# A minibinder on a Streptomyces HEAT repeat protein

The binder covered a mostly helical surface of a HEAT repeat domain-containing protein from Streptomyces. An acidic patch and a pair of arginines flanked a small hydrophobic ridge there, with the target's N-terminal loop farther along. All structures and binding outcomes described here were computed rather than measured.

Target sequence: MEYQKPELVTAEKAAVIFGSGQPREISETLIAASLNLQDREWVEKWLIHFTSHPDSDVRRAAALALGHLARLHRQVSREAVEAVRRLRDDQSLAGAAADALEDVEIFTREP

Starting binder: HPYDYPGGVTIEDVGIALKKGDPRYLERQVRAHPIPGMSEEERVARFESLYAEFERTGDPTAILEFFRQLQ

Structure prediction before any mutation:
């Protein structure tokens, strides 16, 4: 289940959590930001950063965030796609990475 | 609330996926969100049947009604 009150997440609150939060808080906040914040590029900056986080649940959240951004904004950067593509090398994350890249294919290109 | 379905999914998202002709995104949503009294296998089988009907008729109504039941 995703965040139930997404419009309560602000970029200011998210940045505090991204800077000092525990892995669970970072993961939940990244997902909420991807669903609800309007500034796609700002959220992409954070998801790219978190693809290299030592906690695998945070890296999984970064992959999920890419899928949400692709679906909701119809556009994602090549850098974000490449960052998530590298997660496929981790067997525990390959499924989440593949799902997100599938969303990029479905939602961000001309039919 | 800006979403029509669980997981932050809108009716527009479902429409794009249907127009694309690729069931993978929608099937993932069906697997991820339960319907009370229905197992995951039953949900997926029901979706596959409804998707086949959509492919035959072009009418998304039954799929949209099914998605409203997801939790």
């Amino acid at each position: 289940m995703e965040y139930q009150k997404p419009e309560l997440v602000t970029a200011e609150k998210a940045a505090v959590i991204f800077g000092s939060g525990q892995p669970r808080e970072i993961s939940e906040t990244l997902i909420a930001a991807s669903l609800n914040l309007q500034d796609r590029e700002w959220v992409e900056k954070w998801l790219i950063h978190f693809t290299s986080h030592p906690d695998s649940d945070v890296r999984r959240a970064a992959a999920l965030a890419l899928g949400h951004l692709a679906r909701l904004h119809r556009q994602v950067s090549r850098e974000a796609v490449e960052a998530v593509r590298r997660l496929r090398d981790d067997q525990s994350l390959a499924g989440a990475a593949a799902d997100a890249l599938e969303d990029v294919e479905i939602f961000t290109r001309e039919p | 609330h800006p979403y029509d379905y669980p997981g932050g999914v809108t009716i527009e998202d479902v429409g794009i996926a249907l127009k694309k002709g690729d069931p993978r995104y929608l099937e993932r949503q069906v697997r991820a969100h339960p319907i009370p009294g229905m197992s995951e296998e039953e949900r997926v089988a029901r979706f596959e049947s409804l998707y086949a009907e959509f492919e035959r008729t072009g009418d998304p109504t039954a799929i949209l009604e099914f998605f409203r039941q997801l939790q």

Each round made one or more substitutions in the reference, meaning the best binder so far, and was judged against it.

## Helix 2 and the acidic patch

Round 1 made Arg24→Pro in the binder's second helix, where the arginine lay against target Glu102 and formed salt bridges with it and Glu105. What this produced was much weaker predicted binding, with no reliable placement on the target. Proline removes the charge and can distort a helix, and either could have been responsible.

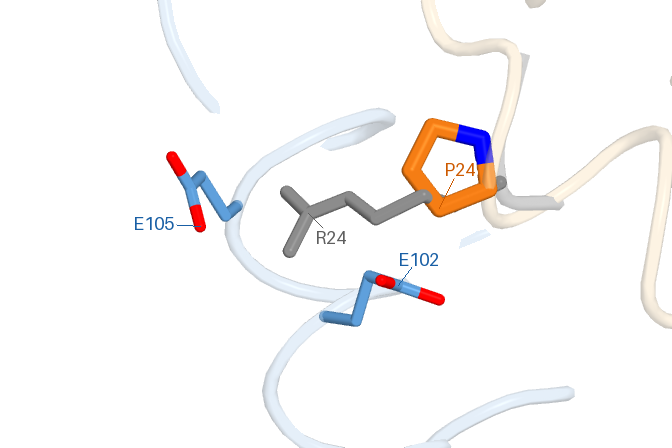
Arg24→Pro on the reference pose, with the old side chain gray, the new one orange, and target Glu102 and Glu105 blue. These views use one predicted model apiece and draw its polar contacts as dashes; some don't hold up in repeat predictions, and the text doesn't count them.

Round 2 replaced the same glutamate-paired arginine through Arg24→Tyr. Predicted binding was far down against the reference, and the complex was poorly defined. Tyrosine fits a helix more readily than proline, so the lost positive charge seemed the likelier common cause.

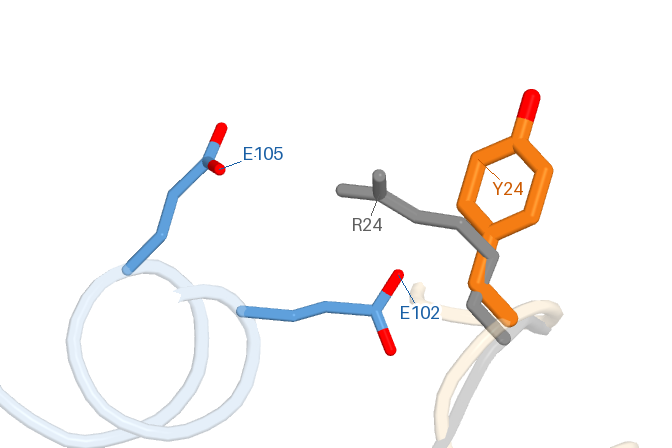
Arg24→Tyr on the reference pose, beside target Glu102 and Glu105.

Round 3 moved next door with Tyr25→Ile. The tyrosine hydrogen-bonded to target Arg71 and rested against Arg71, Asp103 and Phe107. The model estimated that binding was greatly diminished. No dependable pose emerged, perhaps because a short, branched side chain could not span those partners.

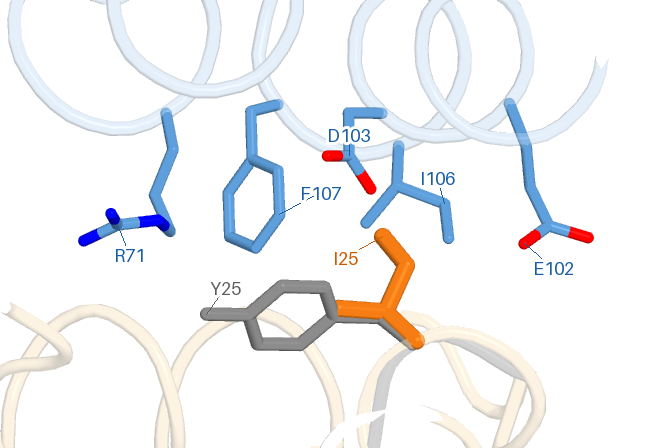
Tyr25→Ile on the reference pose, near target Arg71, Asp103 and Phe107.

## Around the hydrophobic ridge

Round 4 combined Val9→Gln + Lys20→Met + Arg24→Lys + Tyr25→Gln. Val9, in the binder's leading loop, grazed target Arg71, and Lys20, in helix 1, leaned on target Ile106; Arg24 and Tyr25 held the contacts just described. The takeaway was that predicted binding deteriorated badly, leaving the pose uncertain. Keeping a positive charge at position 24 was not enough in this company, though no single substitution could be blamed.

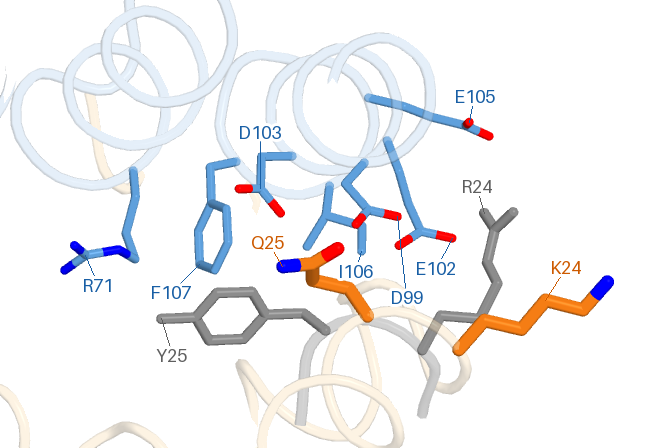
Tyr25→Gln and Arg24→Lys on the reference pose, near target Arg71, Glu102, Glu105 and Phe107.

Round 5 tried Tyr3→Leu + Gly8→Trp + Asp13→Gln + Ala17→Tyr. In the loop, binder Tyr3 touched target Pro6 and hydrogen-bonded to the Leu35 backbone, while the Gly8 backbone bonded to target Arg71. In helix 1, Asp13 paired with target Arg71 and Arg74 and contacted Phe107, and Ala17 brushed target Ile106. With these applied, binding was expected to be greatly reduced. The binder found no clear seat; lost salt bridges and added bulk at two small positions were both plausible causes.

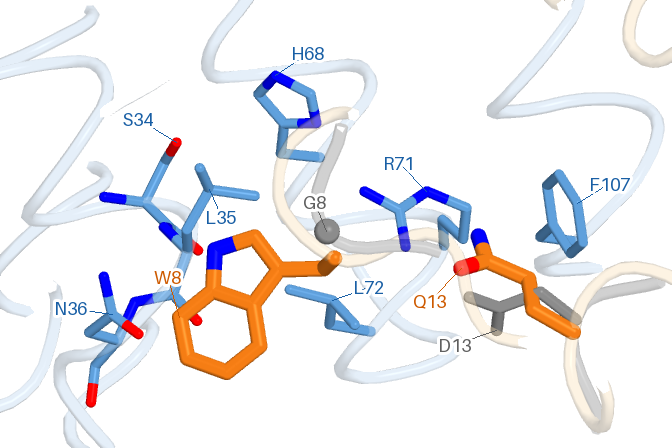
Asp13→Gln and Gly8→Trp on the reference pose, near target Leu35, Arg71 and Phe107.

Round 6, Tyr25→Gly, removed the ring lying among target Arg71, Asp103 and Phe107. The calculations indicated that this strongly disfavored complex formation, and they settled on no trustworthy arrangement. Glycine probably left a gap at the interface and may also have loosened helix 2.

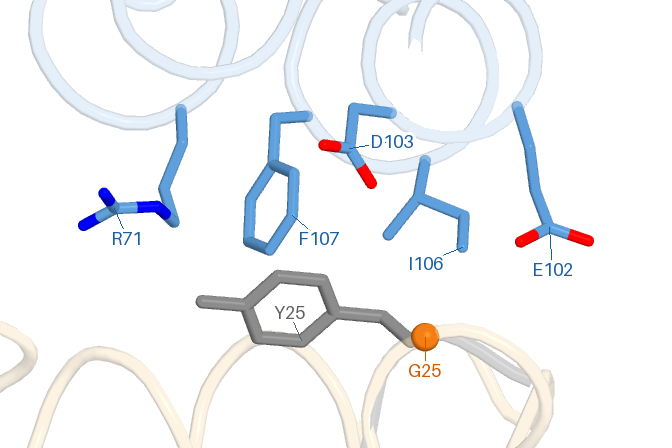
Tyr25→Gly on the reference pose, near target Arg71, Asp103 and Phe107.

Round 7 made Arg28→Gln, farther along helix 2. This arginine formed salt bridges with target Asp99, Glu102 and Asp103, and also lay against Asp99 and hydrogen-bonded to its backbone. The result was far weaker predicted binding, without a credible pose. Glutamine can donate hydrogen bonds, but presumably a neutral amide could not offset the clustered carboxylates.

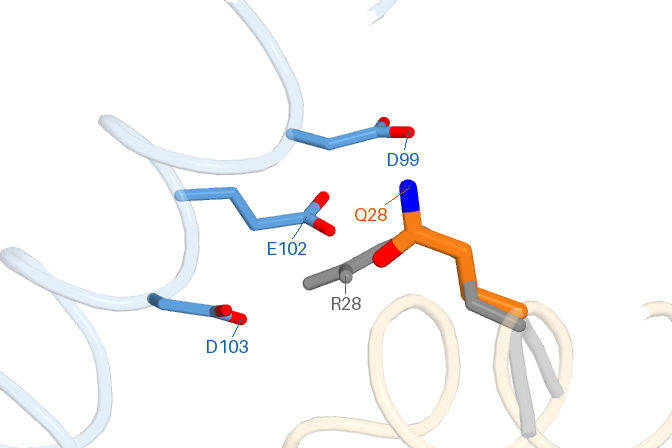
Arg28→Gln on the reference pose, facing target Asp99, Glu102 and Asp103.

Round 8, Tyr25→Glu, put an acid where the ring had met target Arg71, Asp103 and Phe107. Computed binding fell well below the reference, and the new contacts could not be assigned. Glutamate might in principle pair with Arg71, but it lacks the aromatic surface and was probably repelled by Asp103.

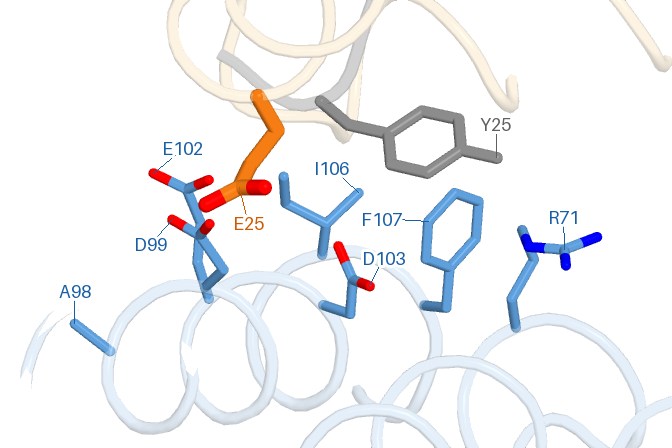
Tyr25→Glu on the reference pose, near target Arg71, Asp103 and Phe107.

Round 9 reversed a charge in helix 1 with Lys20→Asp, where the lysine had rested on target Ile106. The model estimated that binding was diminished. The aspartate instead contacted target Arg109 and made a salt bridge with it. That pairing apparently did not repay the loss of lysine's long aliphatic stem against the isoleucine.

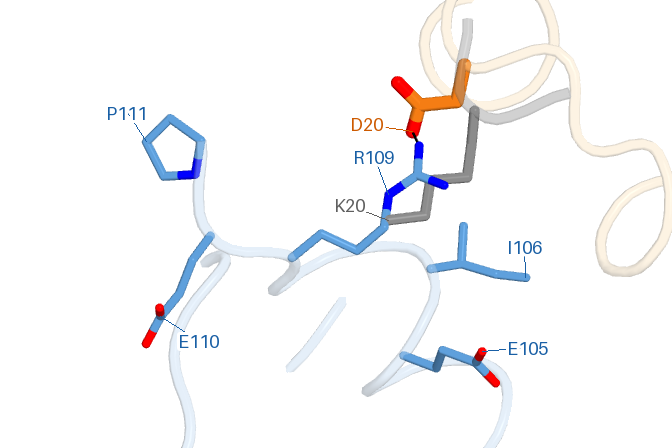
Lys20→Asp, with target Ile106 and Arg109.

Round 10 tested Arg28→Trp at the position that engaged target Asp99, Glu102 and Asp103. Here predicted binding deteriorated sharply, and no firm placement was found. With a large aromatic faring like glutamine, the simplest reading was that this site needed positive charge more than bulk.

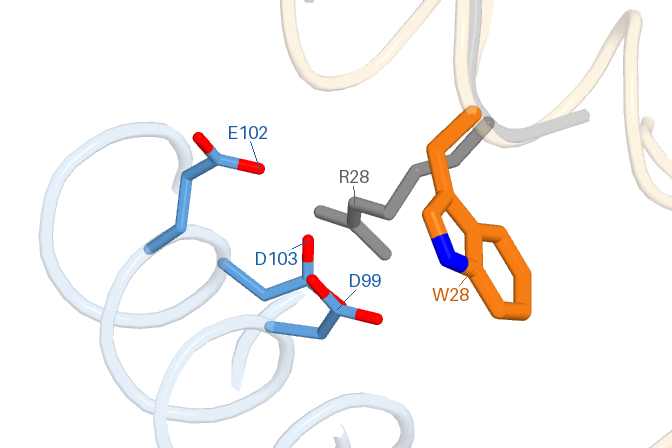
Arg28→Trp on the reference pose, facing target Asp99, Glu102 and Asp103.

Round 11 combined Thr10→Val + Ala17→Leu + Lys20→Glu + Arg24→Gly. Loop residue Thr10 had no consistent partner, Ala17 skimmed target Ile106, Lys20 lay on it, and Arg24 paired with target Glu102 and Glu105. With this set, modelled binding was much reduced and the pose unresolved. Removing two positive charges near an acidic surface was a likely contributor, although the effects could not be separated.

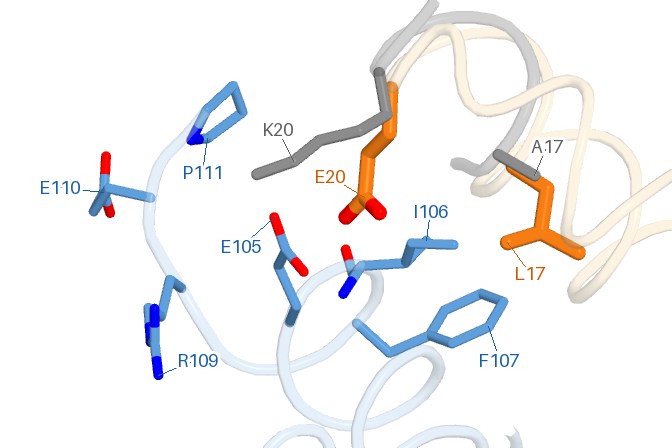
Lys20→Glu and Ala17→Leu on the reference pose, near target Ile106, Phe107 and Arg109.

Round 12, Tyr25→Arg, offered a long cation in place of the ring touching target Arg71, Asp103 and Phe107. By calculation, this strongly disfavored the complex, which had no reliable geometry. Any attraction to Asp103 may have been offset by nearby Arg71. Taken with isoleucine, glycine and glutamate, it suggested that the site preferred tyrosine's broad, flat ring.

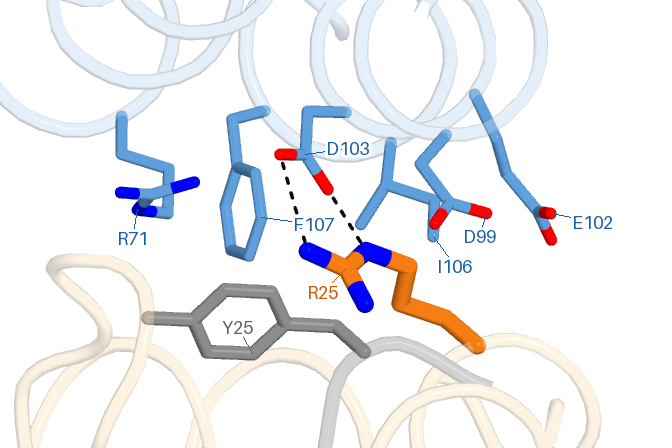
Tyr25→Arg, with target Arg71, Asp103 and Phe107.

Round 13 made Asp22→Met in the loop between helices 1 and 2, where the aspartate sat against target Ile106. This produced weaker predicted binding. Methionine reached both Glu105 and Ile106, and the binder shifted: Lys20 gained a hydrogen bond to the Ile106 backbone and Tyr25 came against that residue. However, Tyr25 lost its hold on target Arg71, and Arg24 its packing against Glu102. The rearrangement seemingly cost more than it returned.

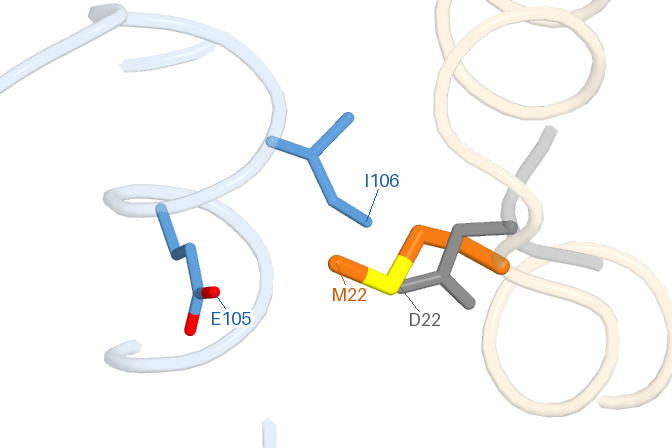
Asp22→Met, with target Glu105 and Ile106.

## Helix 1 and the arginine pair

Round 14, still on the starting binder, made Glu12→Met at a helix 1 residue salt-bridged to target Arg74. Predicted binding was far down, with no convincing pose. Methionine cannot make that ion pair, which may have mattered, though this contact alone hardly explained so large a drop.

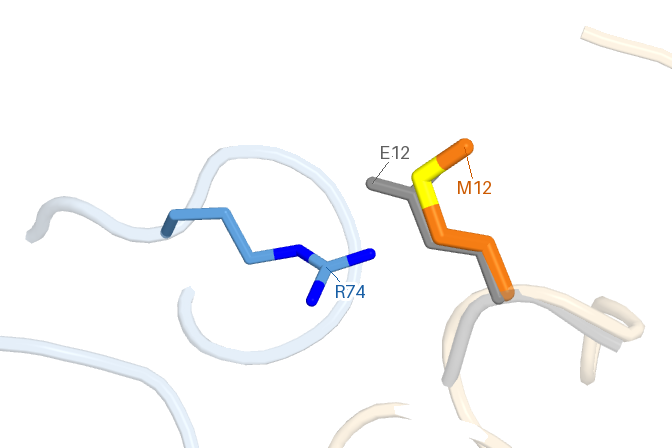
Glu12→Met, with target Arg74.

Round 15 tried Asp13→Ser, replacing the acid that paired with target Arg71 and Arg74 and touched Phe107. The model estimated that binding was boosted, and this variant became the reference. Serine kept only the packing against Arg71. Binder Glu12 lost its bridge to Arg74, while Lys20 gained a hydrogen bond to the target's Arg109 backbone but approached the like-charged Arg74. These contacts did not readily explain the gain; possibly a partly buried carboxylate had been costly to strip of water.

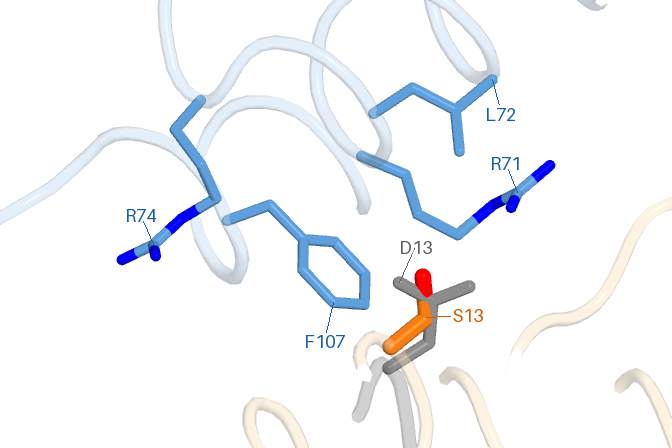
Asp13→Ser, with target Arg71, Leu72, Arg74 and Phe107.

Round 16 applied Gly7→Asn + Thr10→Ile + Ser13→Thr + Asp22→Glu. Gly7 lightly touched target His68 and Arg71, and Thr10 grazed Arg71 and Leu72; Ser13 rested on Arg71 and Asp22 on Ile106. The upshot was a severe deterioration in predicted binding, with no well-defined complex. Every replacement was larger, so crowding was possible, but its source could not be identified.

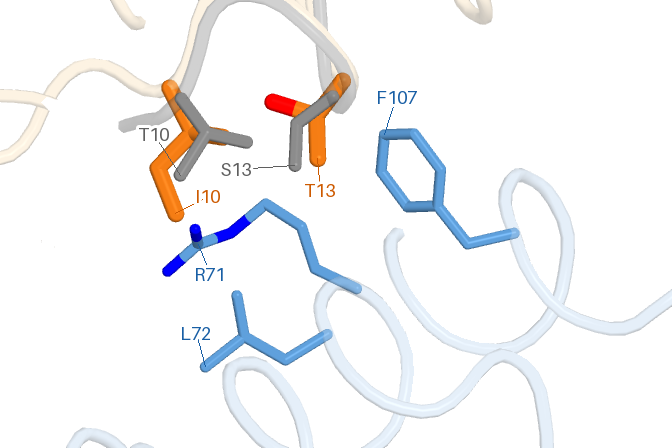
Ser13→Thr and Thr10→Ile, with target Arg71, Leu72 and Phe107.

Round 17 made Ser13→Met alone, at the serine lying against target Arg71. With it applied, binding was predicted to be enhanced, and Met13 was carried forward. Methionine packed against Arg71, Leu72 and Phe107, and Arg71 gained a hydrogen bond to the binder's Gly7 backbone while losing the one to Tyr25. The flexible, nonpolar side chain probably covered hydrophobic surface beyond serine's reach.

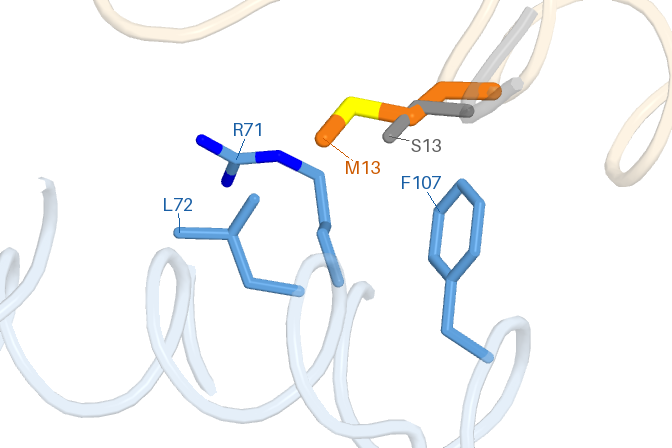
Ser13→Met, with target Arg71, Leu72 and Phe107.

## The binder's loops and the target's N-terminal region

Round 18 combined Gly8→Glu + Met13→Asp + Asp22→Ala + Pro34→Glu. Gly8 had only glancing contact with target Leu35 and Arg71, Met13 lay on Arg71, Leu72 and Phe107, Asp22 touched Ile106, and loop residue Pro34 had no regular partner. The calculations indicated that the set favored complex formation, making it the new reference.

Glu8 formed a salt bridge with target Lys5, Asp13 recovered its bridges to Arg71 and Arg74, Ala22 stayed on Ile106, and Glu34 just reached Met1 and Glu2. The pose shifted, bringing binder Pro2 onto target Gln4 and moving binder Tyr3 from Leu35 and Leu72 to Ser27 and Glu28; the Gly7 bond to Arg71 was lost. The new ion pairs and reseated loop plausibly helped, but no substitution could be credited individually.

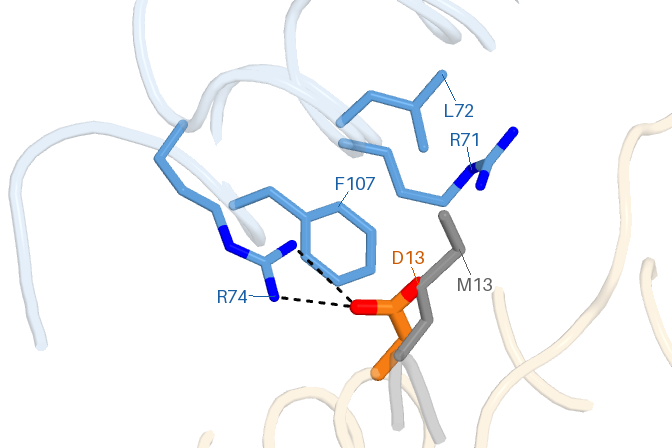
Met13→Asp, with target Arg71, Leu72, Arg74 and Phe107.

Round 19 tried Tyr3→Phe + Glu8→Phe + Tyr25→Val + Glu34→Tyr. Binder Tyr3 lay against target Ser27, Glu28 and Asp57, hydrogen-bonding to the last. Glu8 paired with target Lys5, Tyr25 covered Asp103, Ile106 and Phe107, and Glu34 brushed the target's first two residues. What these produced was much weaker predicted binding, so the reference stood.

Phe3 contacted the target's Arg24 and Glu28 but had no hydroxyl for Asp57. Phe8 made only a backbone hydrogen bond to target Arg71, Val25 touched Glu102 and Phe107, and Tyr34 found no lasting partner. Losing the ring at position 25 was a reasonable suspect given earlier rounds, but so were the lost polar contacts.

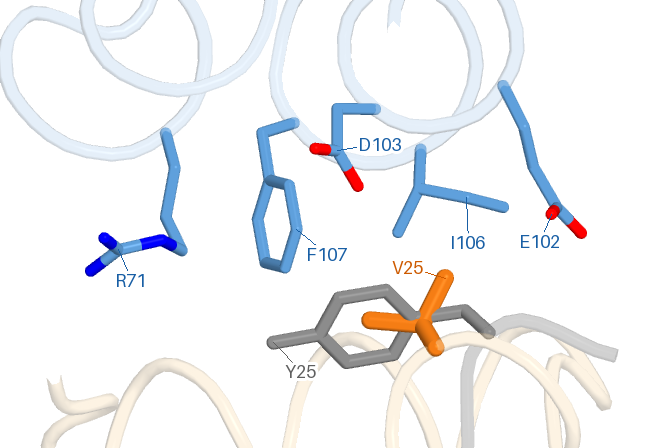
Tyr25→Val, with target Glu102, Asp103, Ile106 and Phe107.

## The interface as a whole

The best design came from round 18 and was predicted to bind far better than the start, with a confidently modelled interface. Since position 13 had returned to aspartate, its net changes were Gly8→Glu + Asp22→Ala + Pro34→Glu.

Final binder: HPYDYPGEVTIEDVGIALKKGAPRYLERQVRAHEIPGMSEEERVARFESLYAEFERTGDPTAILEFFRQLQ

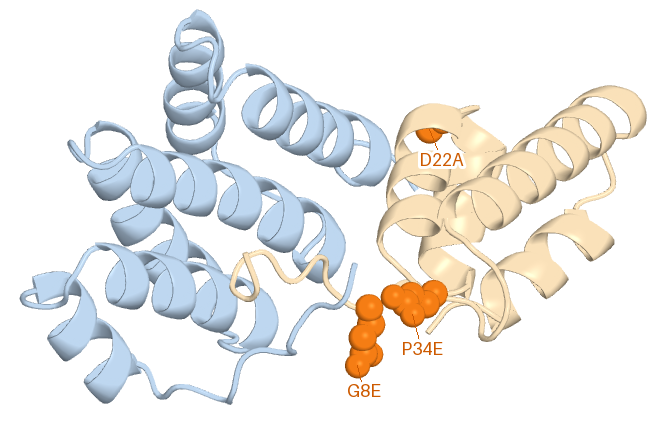
The final complex, with the target pale blue, the binder pale orange, and side chains that differ from the start as orange spheres.

The predictions favored a binder that matched each zone of this surface. Against the acidic patch they preferred arginines at binder positions 24 and 28; in the final complex both paired with target Asp99, and Arg28 also reached Glu102 and Asp103. On the ridge of target Ile106 and Phe107 they favored Tyr25, surrounded by binder Ile16, Lys20 and a small residue at position 22.

Near target Arg71 and Arg74, glutamate was preferred to methionine at binder position 12, although one improved variant lacked its salt bridge. Position 13 was more permissive: serine outranked aspartate and methionine outranked serine, yet the best combination held aspartate. In that design's leading loop, Tyr3 hydrogen-bonded to target Asp57, Asp4 and Glu8 paired with target Arg60 and Lys5 respectively, and Tyr5 lay along the target's N-terminal segment, though none of these was tested alone.

The predictions argued against removing either helix 2 arginine, trading Tyr25 for a small, branched or charged residue, placing an acid at position 20, or putting methionine at position 22. They also cautioned against adding a salt bridge or hydrophobic contact at the expense of packing already in place.